# A nanobody against an Enterobacter tail fiber assembly protein

A glutamine near the C-terminus of this Enterobacter tail fiber assembly protein meets the starting nanobody's CDR3 loop from several sides, through both packing and hydrogen bonds.

Target sequence: MMKTYALVDENGSIKNIILWDGKDPIELDDGIQAIDCASEACMIGGVFREGKFYPPVADELTKEELQAQAEQLKSSSMDYAKDMISVLQDAVDLEMASETELTRLQEFKRYRVLLSRIDTSLAPEIKWPQVPVGQ

Starting binder: QVQLVESGGGLVQAGGSLRLSCAASGFFFFVWRMEWYRQAPGKEREGVAEIEGFGHGTRYADSVKGRFTISRDNAKNTVYLQMNSLKPEDTAVYYCNVVNEGEDAPPIEYWGQGTQVTVSA

This is the structural model for those sequences.
């Protein structure tokens, strides 16, 4: 099974990401290790240290800019959730909802609740909920 | 259903340029990070470039930095890869990819079918 590996240099910097089964022979440059990302998100420019992966730090962005980006993401995601819930709730209210629509409604309601709890002042260390894949 | 369709590949002389497109459908495109990968014959599929859903975050593999530019048009749900100063070692199938990540569920990956780029000496 193919897994995501980070190609990490001697300083812990993630130089690239590859898909690899962990078994087949692979050619690596001197000083590069392939480390299984497991369930963590690995990014080019991030860091691996003390057994954990860290995302790249955007040195060009201030705390205020990072918070503004998080606020925009939260707002746009909330609007999306509202739009989806509005239509799905109408179908329920009119007794027209399918079983799929009932399930989708609960997924988006859960998503909206989790979004409402996001504290954007904690940017960039925000744990975003997964977006439901909708119709 | 989430779908990703790459286009724009082809045969080009070294030093030339190509622009790849990845058209996305079936999801809320605006919030997701989009990525380009490539796979040369006999090699592993490797990262090339990525672009954040919001803000201005872009990142590149060292081998393409300065030559390739990723961009997105959220109104068209499309990500682009502008490839300049192409070299024979850029020959590969290029794939776009998105990962639906969240704290509360395992990641779900979506991949396009790929588009061939061949750079002749």
């Amino acid at each position: 099974m193919m897994k995501t590996y980070a190609l990490v240099d001697e300083n812990g910097s993630i130089k690239n990401i590859i898909l690899w089964d962990g078994k087949d022979p692979i050619e690596l440059d001197d000083g590069i290790q392939a480390i299984d990302c497991a369930s963590e998100a690995c990014m080019i420019g991030g860091v691996f240290r003390e057994g954990k992966f860290y995302p790249p730090v955007a040195d060009e962005l201030t705390k205020e800019e990072l918070q503004a980006q998080a606020e925009q993401l939260k707002s746009s995601s909330m609007d999306y959730a509202k739009d989806m819930i509005s239509v799905l709730q109408d179908a329920v209210d009119l007794e027209m909802a399918s079983e799929t629509e009932l399930t989708r409604l609960q997924e988006f309601k859960r998503y909206r609740v989790l979004l409402s709890r996001i504290d954007t002042s904690l940017a960039p260390e925000i744990k975003w909920p997964q977006v439901p894949v909708g119709q | 259903q989430v779908q990703l369709v790459e286009s724009g590949g082809g045969l080009v002389q070294a030093g030339g340029s190509l622009r790849l497109s990845c058209a996305a459908s079936g999801f809320f495109f605006f919030v997701w990070r989009m990525e380009w990968y490539r796979q040369a014959p006999g090699k592993e599929r490797e990262g090339v470039a990525e672009i954040e859903g919001f803000g201005h975050g872009t990142r590149y593999a060292d081998s393409v930095k300065g030559r390739f530019t990723i961009s997105r048009d959220n109104a068209k749900n499309t990500v682009y890869l502008q490839m300049n100063s192409l070299k024979p070692e850029d020959t590969a199938v290029y794939y776009c990819n998105v990962v639906n990540e969240g704290e509360d569920a395992p990641p779900i990956e979506y991949w396009g079918q790929g588009t061939q780029v061949t750079v002749s000496a």

That glutamine is Q130, with numbering sequential along each chain rather than by antibody convention. Elsewhere, CDR1 and CDR2 lie against the target helix carrying L73, S76 and Y80, and the framework pairs with the target strand from K15 to L19. All structures and shifts in binding here are computed predictions, unconfirmed by measurement. Each variant is built on the current lead, the best design so far, and compared with it.

## CDR3 along the target's C-terminal stretch

E103L+A105S changes binder E103, which rests against target K127 and shares a backbone hydrogen bond with W128, and binder A105, which touches Q130. With this variant, binding is expected to fall sharply, so the starting design stays. The model finds no reliable placement for the binder. The loop's shape may be disturbed, but the two effects cannot be separated.

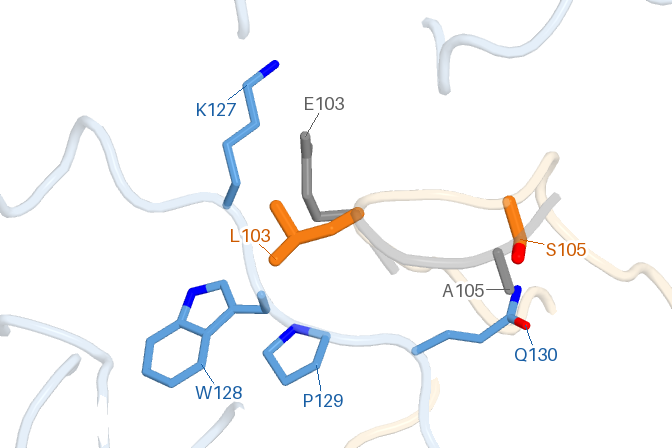
E103L+A105S near target K127 to Q130, with old side chains gray, new ones orange and target residues blue. Each close-up shows one of several predicted models, with close polar atoms joined by dashes; the discussion ignores those that don't recur across predictions.

A105G removes only the binder methyl group that lies against target Q130. The computed verdict is detrimental, and alanine stays. No dependable complex emerges. Glycine plausibly costs both a small packing surface and some stiffness, since it lets the backbone adopt many more conformations.

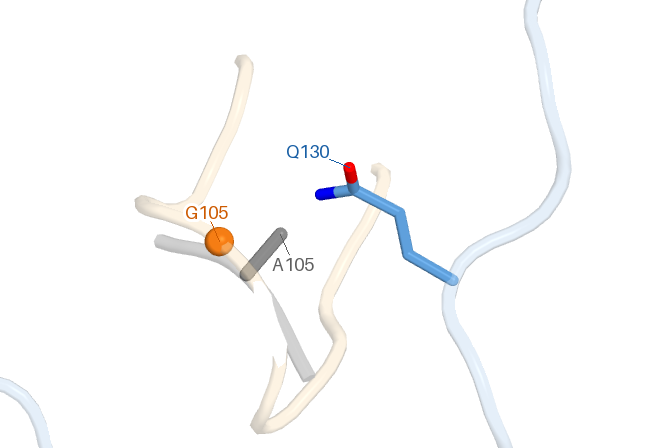
A105G beside target Q130, with the variant overlaid on the earlier pose.

E103L+A105L puts leucine at both binder positions, replacing the glutamate beside target K127 and W128 and the alanine on Q130. Predicted binding drops steeply, and the variant is discarded. Its bound geometry is uncertain. E103L is common to both double changes and is therefore a suspect, although neither isolates it.

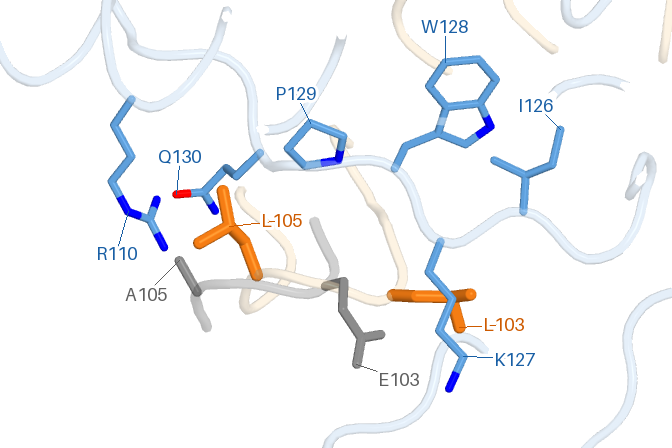
E103L+A105L overlaid on the earlier pose, near target R110 and I126 to Q130.

## The framework beside the target strand

E46I replaces a framework glutamate that only grazes target N16, I17 and I18. The modelled consequence is stronger binding, and this variant becomes the current lead. I46 settles against N16 and I18, while binder E44 loses its contact with I18 and binder E50 gains a hydrogen bond to the backbone of target I44. A branched hydrocarbon may cover the nonpolar I18 better than a carboxylate does.

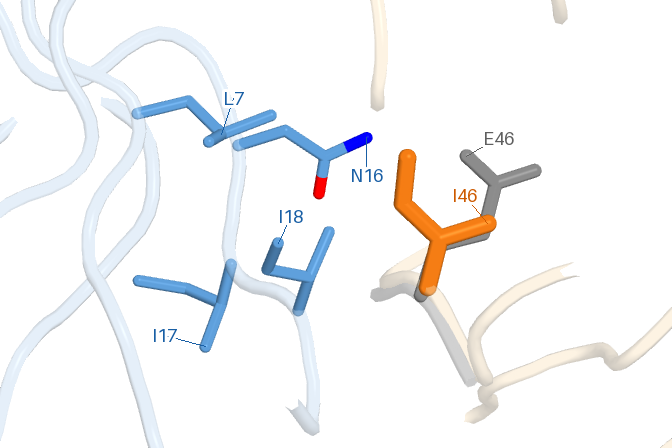
E46I with target L7, N16, I17 and I18.

## The CDR3 backbone

N100Y+E103V alters binder N100, which hydrogen-bonds with target Q130 and the V131 backbone, together with E103, the partner of target K127 and W128. The predicted verdict is worse binding, so neither change is kept. Y100 still touches Q130 but makes neither hydrogen bond, and V103 merely brushes I126 and K127. Binder D104 also loses its salt bridge to target R110, suggesting that the disturbance spreads along the loop.

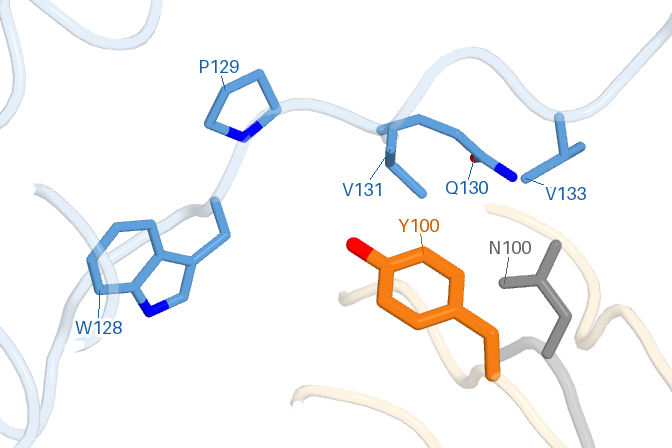
N100Y among target W128, P129, Q130, V131 and V133.

G102S+E103S replaces binder G102, in faint contact with target W128 to Q130, and the neighboring glutamate that pairs with W128. Binding is expected to decrease greatly relative to the current lead, which stands. Without a trustworthy pose, contacts cannot explain the result. One possibility is that the loop needs a turn that glycine makes more easily than serine.

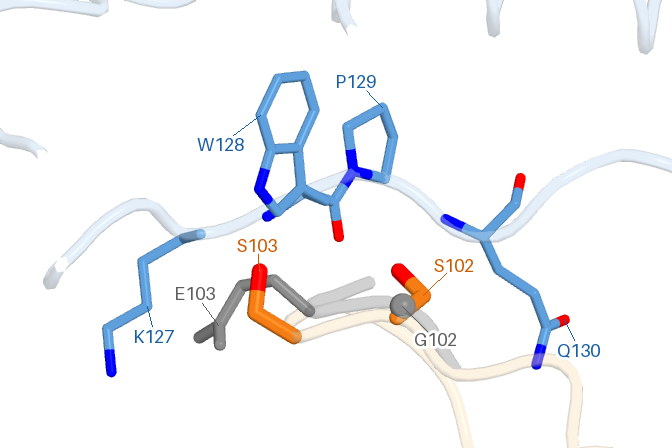
G102S+E103S overlaid on the earlier pose, beside target K127 to Q130.

## CDR2 and the surfaces around it

E50W+A105H enlarges two binder residues: E50, which touches target I44 and hydrogen-bonds to its backbone, and A105, on target Q130. The prediction judges the pair detrimental, and it is set aside. H105 keeps the Q130 contact, but W50 hardly reaches I44, and binder F28 leaves target Y80. Tryptophan cannot accept a hydrogen bond as glutamate does, and the added bulk at either position may shift the binder.

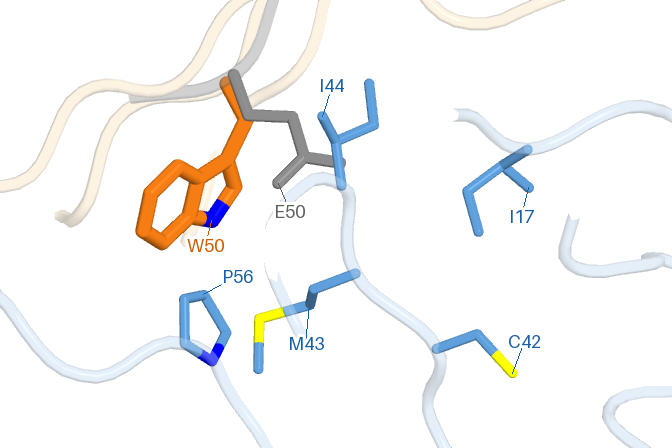
E50W with target I17, C42, M43, I44 and P56.

G47Y+F54E changes framework G47, whose backbone bonds to target N16 and I17, and binder F54, which lies on helix residues Q69, Q72 and L73. Modelled binding drops severely, and the current lead is retained. No convincing pose is found. Tyrosine might crowd the strand pairing, glutamate might sit poorly beside nonpolar L73, or both.

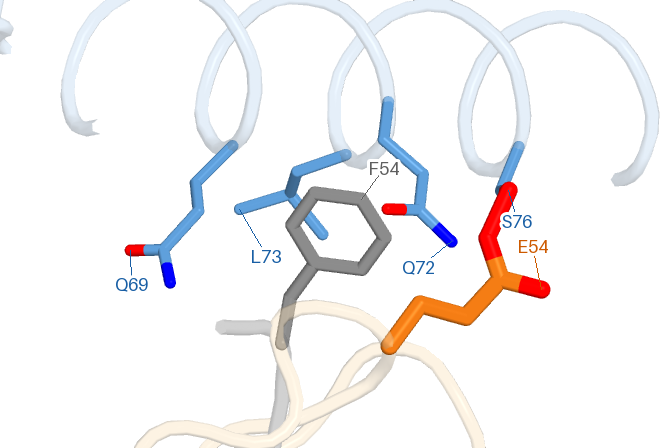
F54E facing target Q69, Q72, L73 and S76.

V48N+E52D involves two peripheral binder residues: V48 has no consistent target contact, and E52 just skims target M43. The computed consequence is strengthened binding, and both changes enter the current lead. N48 lightly touches target N16 and I44, while D52 has no regular partner. Nearby, binder F54 gains contact with target S76, and binder H56 hydrogen-bonds to Q72. The benefit may come indirectly from how CDR2 sits, and neither change can claim it alone.

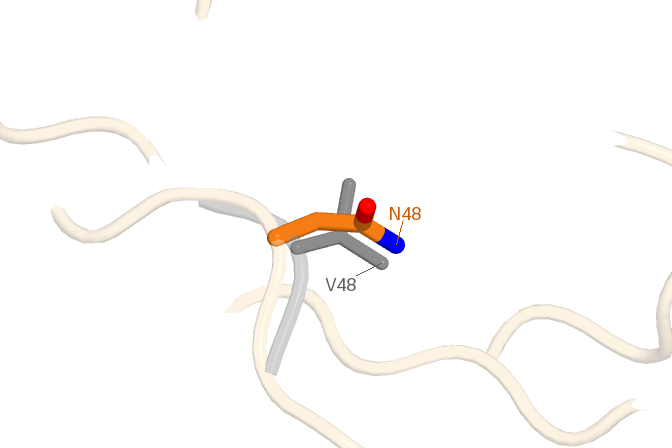
V48N, with no target residue near enough to draw.

## The flanks of CDR3

N100Y now appears by itself, replacing the binder asparagine bonded to target Q130 and V131. Its predicted verdict is much worse binding, and N100 stays. The binder cannot be placed with confidence. Together with the hydrogen bonds lost in N100Y+E103V, this suggests that a compact amide fits here where a large ring does not. Why that pair suffers less, on a different lead, is unclear.

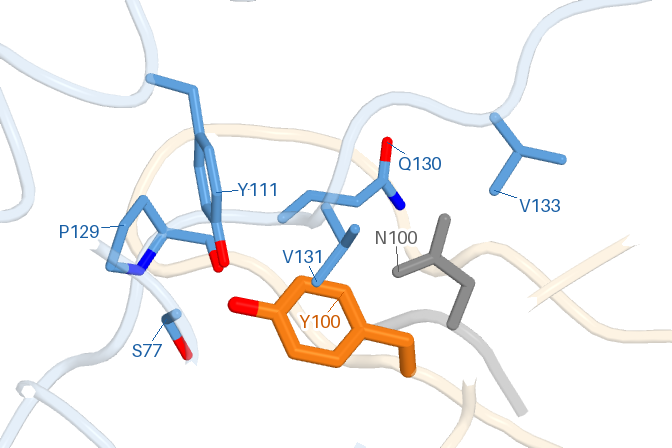
N100Y overlaid on the earlier pose, near target S77, Y111, Q130 and V131.

D52N+P107R neutralizes binder D52, which lacks a stable contact, and replaces the binder proline resting on target S39. Binding is expected to decrease markedly, so the pair is dropped. There is no credible pose to inspect. Losing proline may loosen CDR3, and both changes make the binder more positive, but the cause remains open.

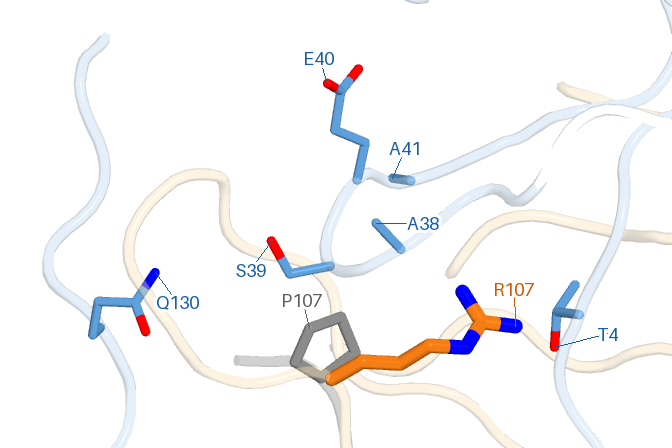
P107R with target T4, A38 to A41 and Q130.

E103L+P107Y changes the same proline on target S39, along with the binder glutamate at K127 and W128. The calculation finds this detrimental, leaving the current lead in place. Y107 reaches target T4 as well as S39, and L103 still touches K127. However, the backbone bond to W128 disappears, as do the bonds from binder N100 to Q130 and V131. Extra packing apparently fails to repay lost hydrogen bonds. Notice that side-chain changes can undo backbone bonds, probably by altering loop shape.

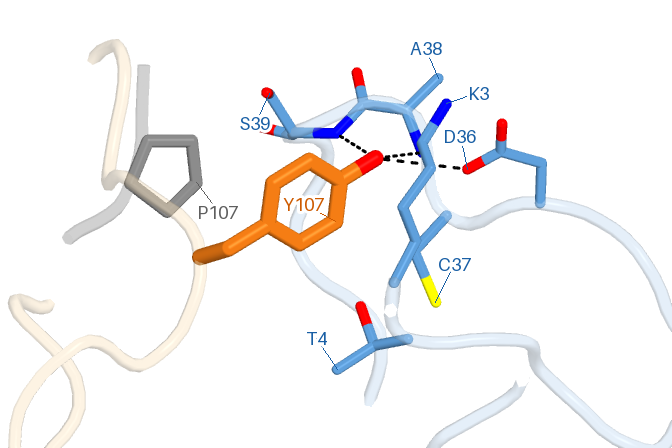
P107Y near target K3, T4 and D36 to S39, with the old binder overlaid on the new pose.

## The CDR1 and CDR2 face

E50S shortens the binder glutamate that lies against target M43 and I44 and bonds to the I44 backbone. Predicted binding stays about level, and the current lead keeps E50. S50 makes no lasting contact, and the binder's F54 and H56 lose their respective links to target S76 and Q72. The E50 hydrogen bond thus seems dispensable, so its loss alone is unlikely to explain E50W+A105H.

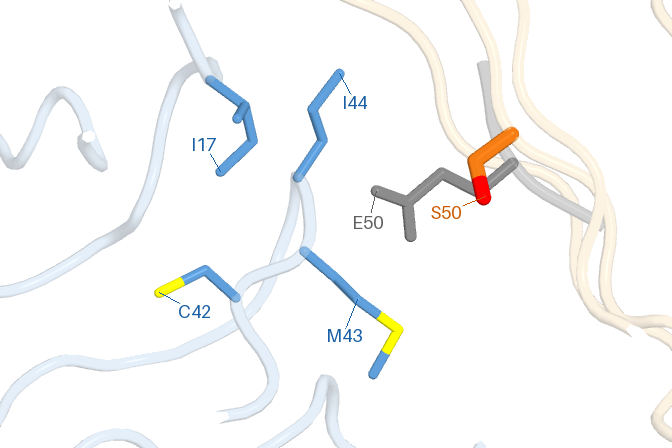
E50S with target I17, C42, M43 and I44.

F30P changes a CDR1 residue that touches target S76 in the starting design but has no persistent contact in the current lead. The predicted consequence is tighter binding, and the change is carried forward. P30 has no regular partner either, although binder V2 now meets target V133. The contacts explain little; proline may restrict CDR1 to a useful shape.

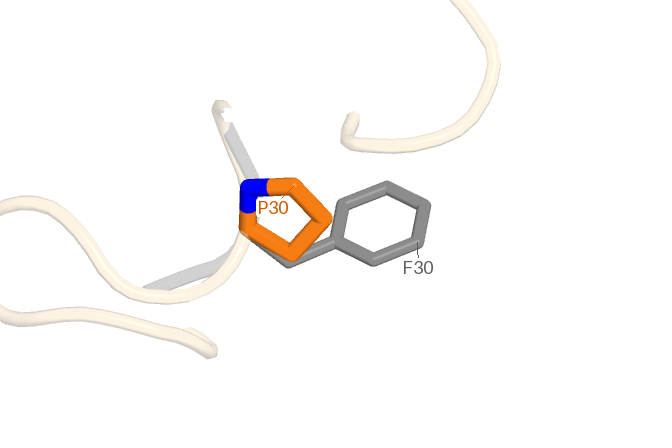
F30P, with no target residue within drawing range.

I46E+F54K restores glutamate where binder I46 covers target N16 and I18, and replaces the binder ring lying on Q72, L73 and S76. The modelled verdict is improved binding, making this the current lead. E46 again only skims the strand, while K54 contacts target L73 and W128. Binder G55 gains a backbone bond with target A58, and binder F28 and V31 reach S77 and V131 respectively, though binder V2 and H56 give up contacts. Lysine's long hydrocarbon stem can lie on nonpolar surfaces while its charge stays in water. Since E46I alone is favorable earlier, F54K is the likelier source of the gain, but no variant isolates it.

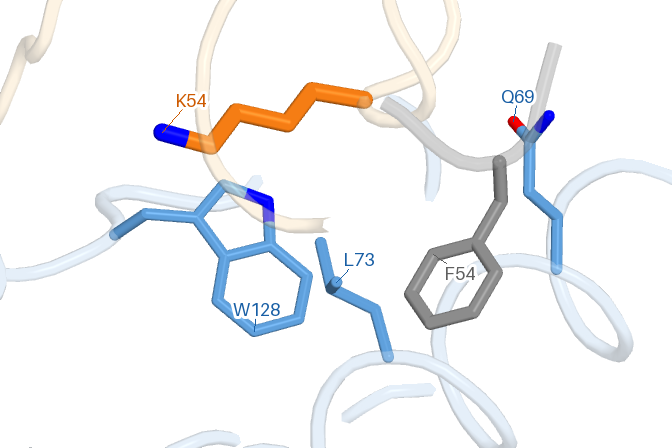
F54K with target Q69, L73 and W128, and the old binder overlaid on the new pose.

## The interface as a whole

The best design overall carries F30P+V48N+E52D+F54K and is predicted to bind far better than the start, with a confidently modelled interface.

Final binder: QVQLVESGGGLVQAGGSLRLSCAASGFFFPVWRMEWYRQAPGKEREGNAEIDGKGHGTRYADSVKGRFTISRDNAKNTVYLQMNSLKPEDTAVYYCNVVNEGEDAPPIEYWGQGTQVTVSA

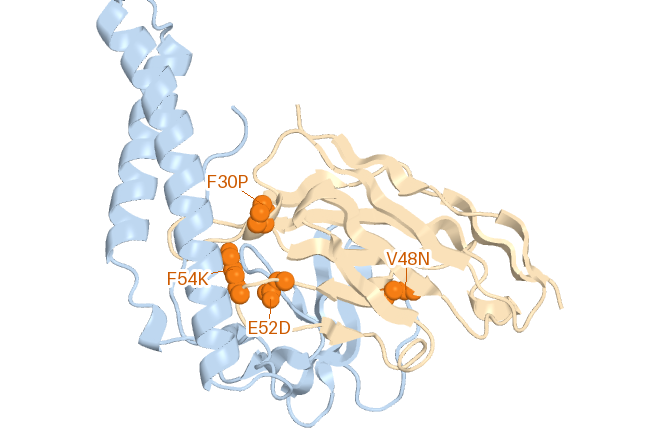
The final complex, with the target pale blue, the binder pale orange and side chains that differ from the start as orange spheres.

The predictions favor preserving CDR3 along target K127 to V131. That means a compact amide at binder N100, an acidic D104 facing target R110 and alanine at 105, with G102, E103 and P107 left in place. Every variant touching this loop lowers predicted binding, although only N100Y and A105G are tested singly.

At the target strand, the favored designs keep backbone pairing through binder R45 and G47, with aromatic Y37 and W111 on target I17 and L19. At the helix, they keep nonpolar binder F28 and V31, and a side chain at 54 able to pack on target L73, whether phenylalanine or lysine. Binder position 46 accommodates isoleucine or glutamate, and position 50 accepts glutamate or serine.

The predictions argue against trading CDR3 hydrogen bonds for bulk and, more tentatively because the changes come in pairs, against large rings at binder positions 47 and 50 or an acid at 54. They favor adjustments in and around CDR1 and CDR2, including proline at 30 and N48 paired with D52, even though these residues scarcely meet the target.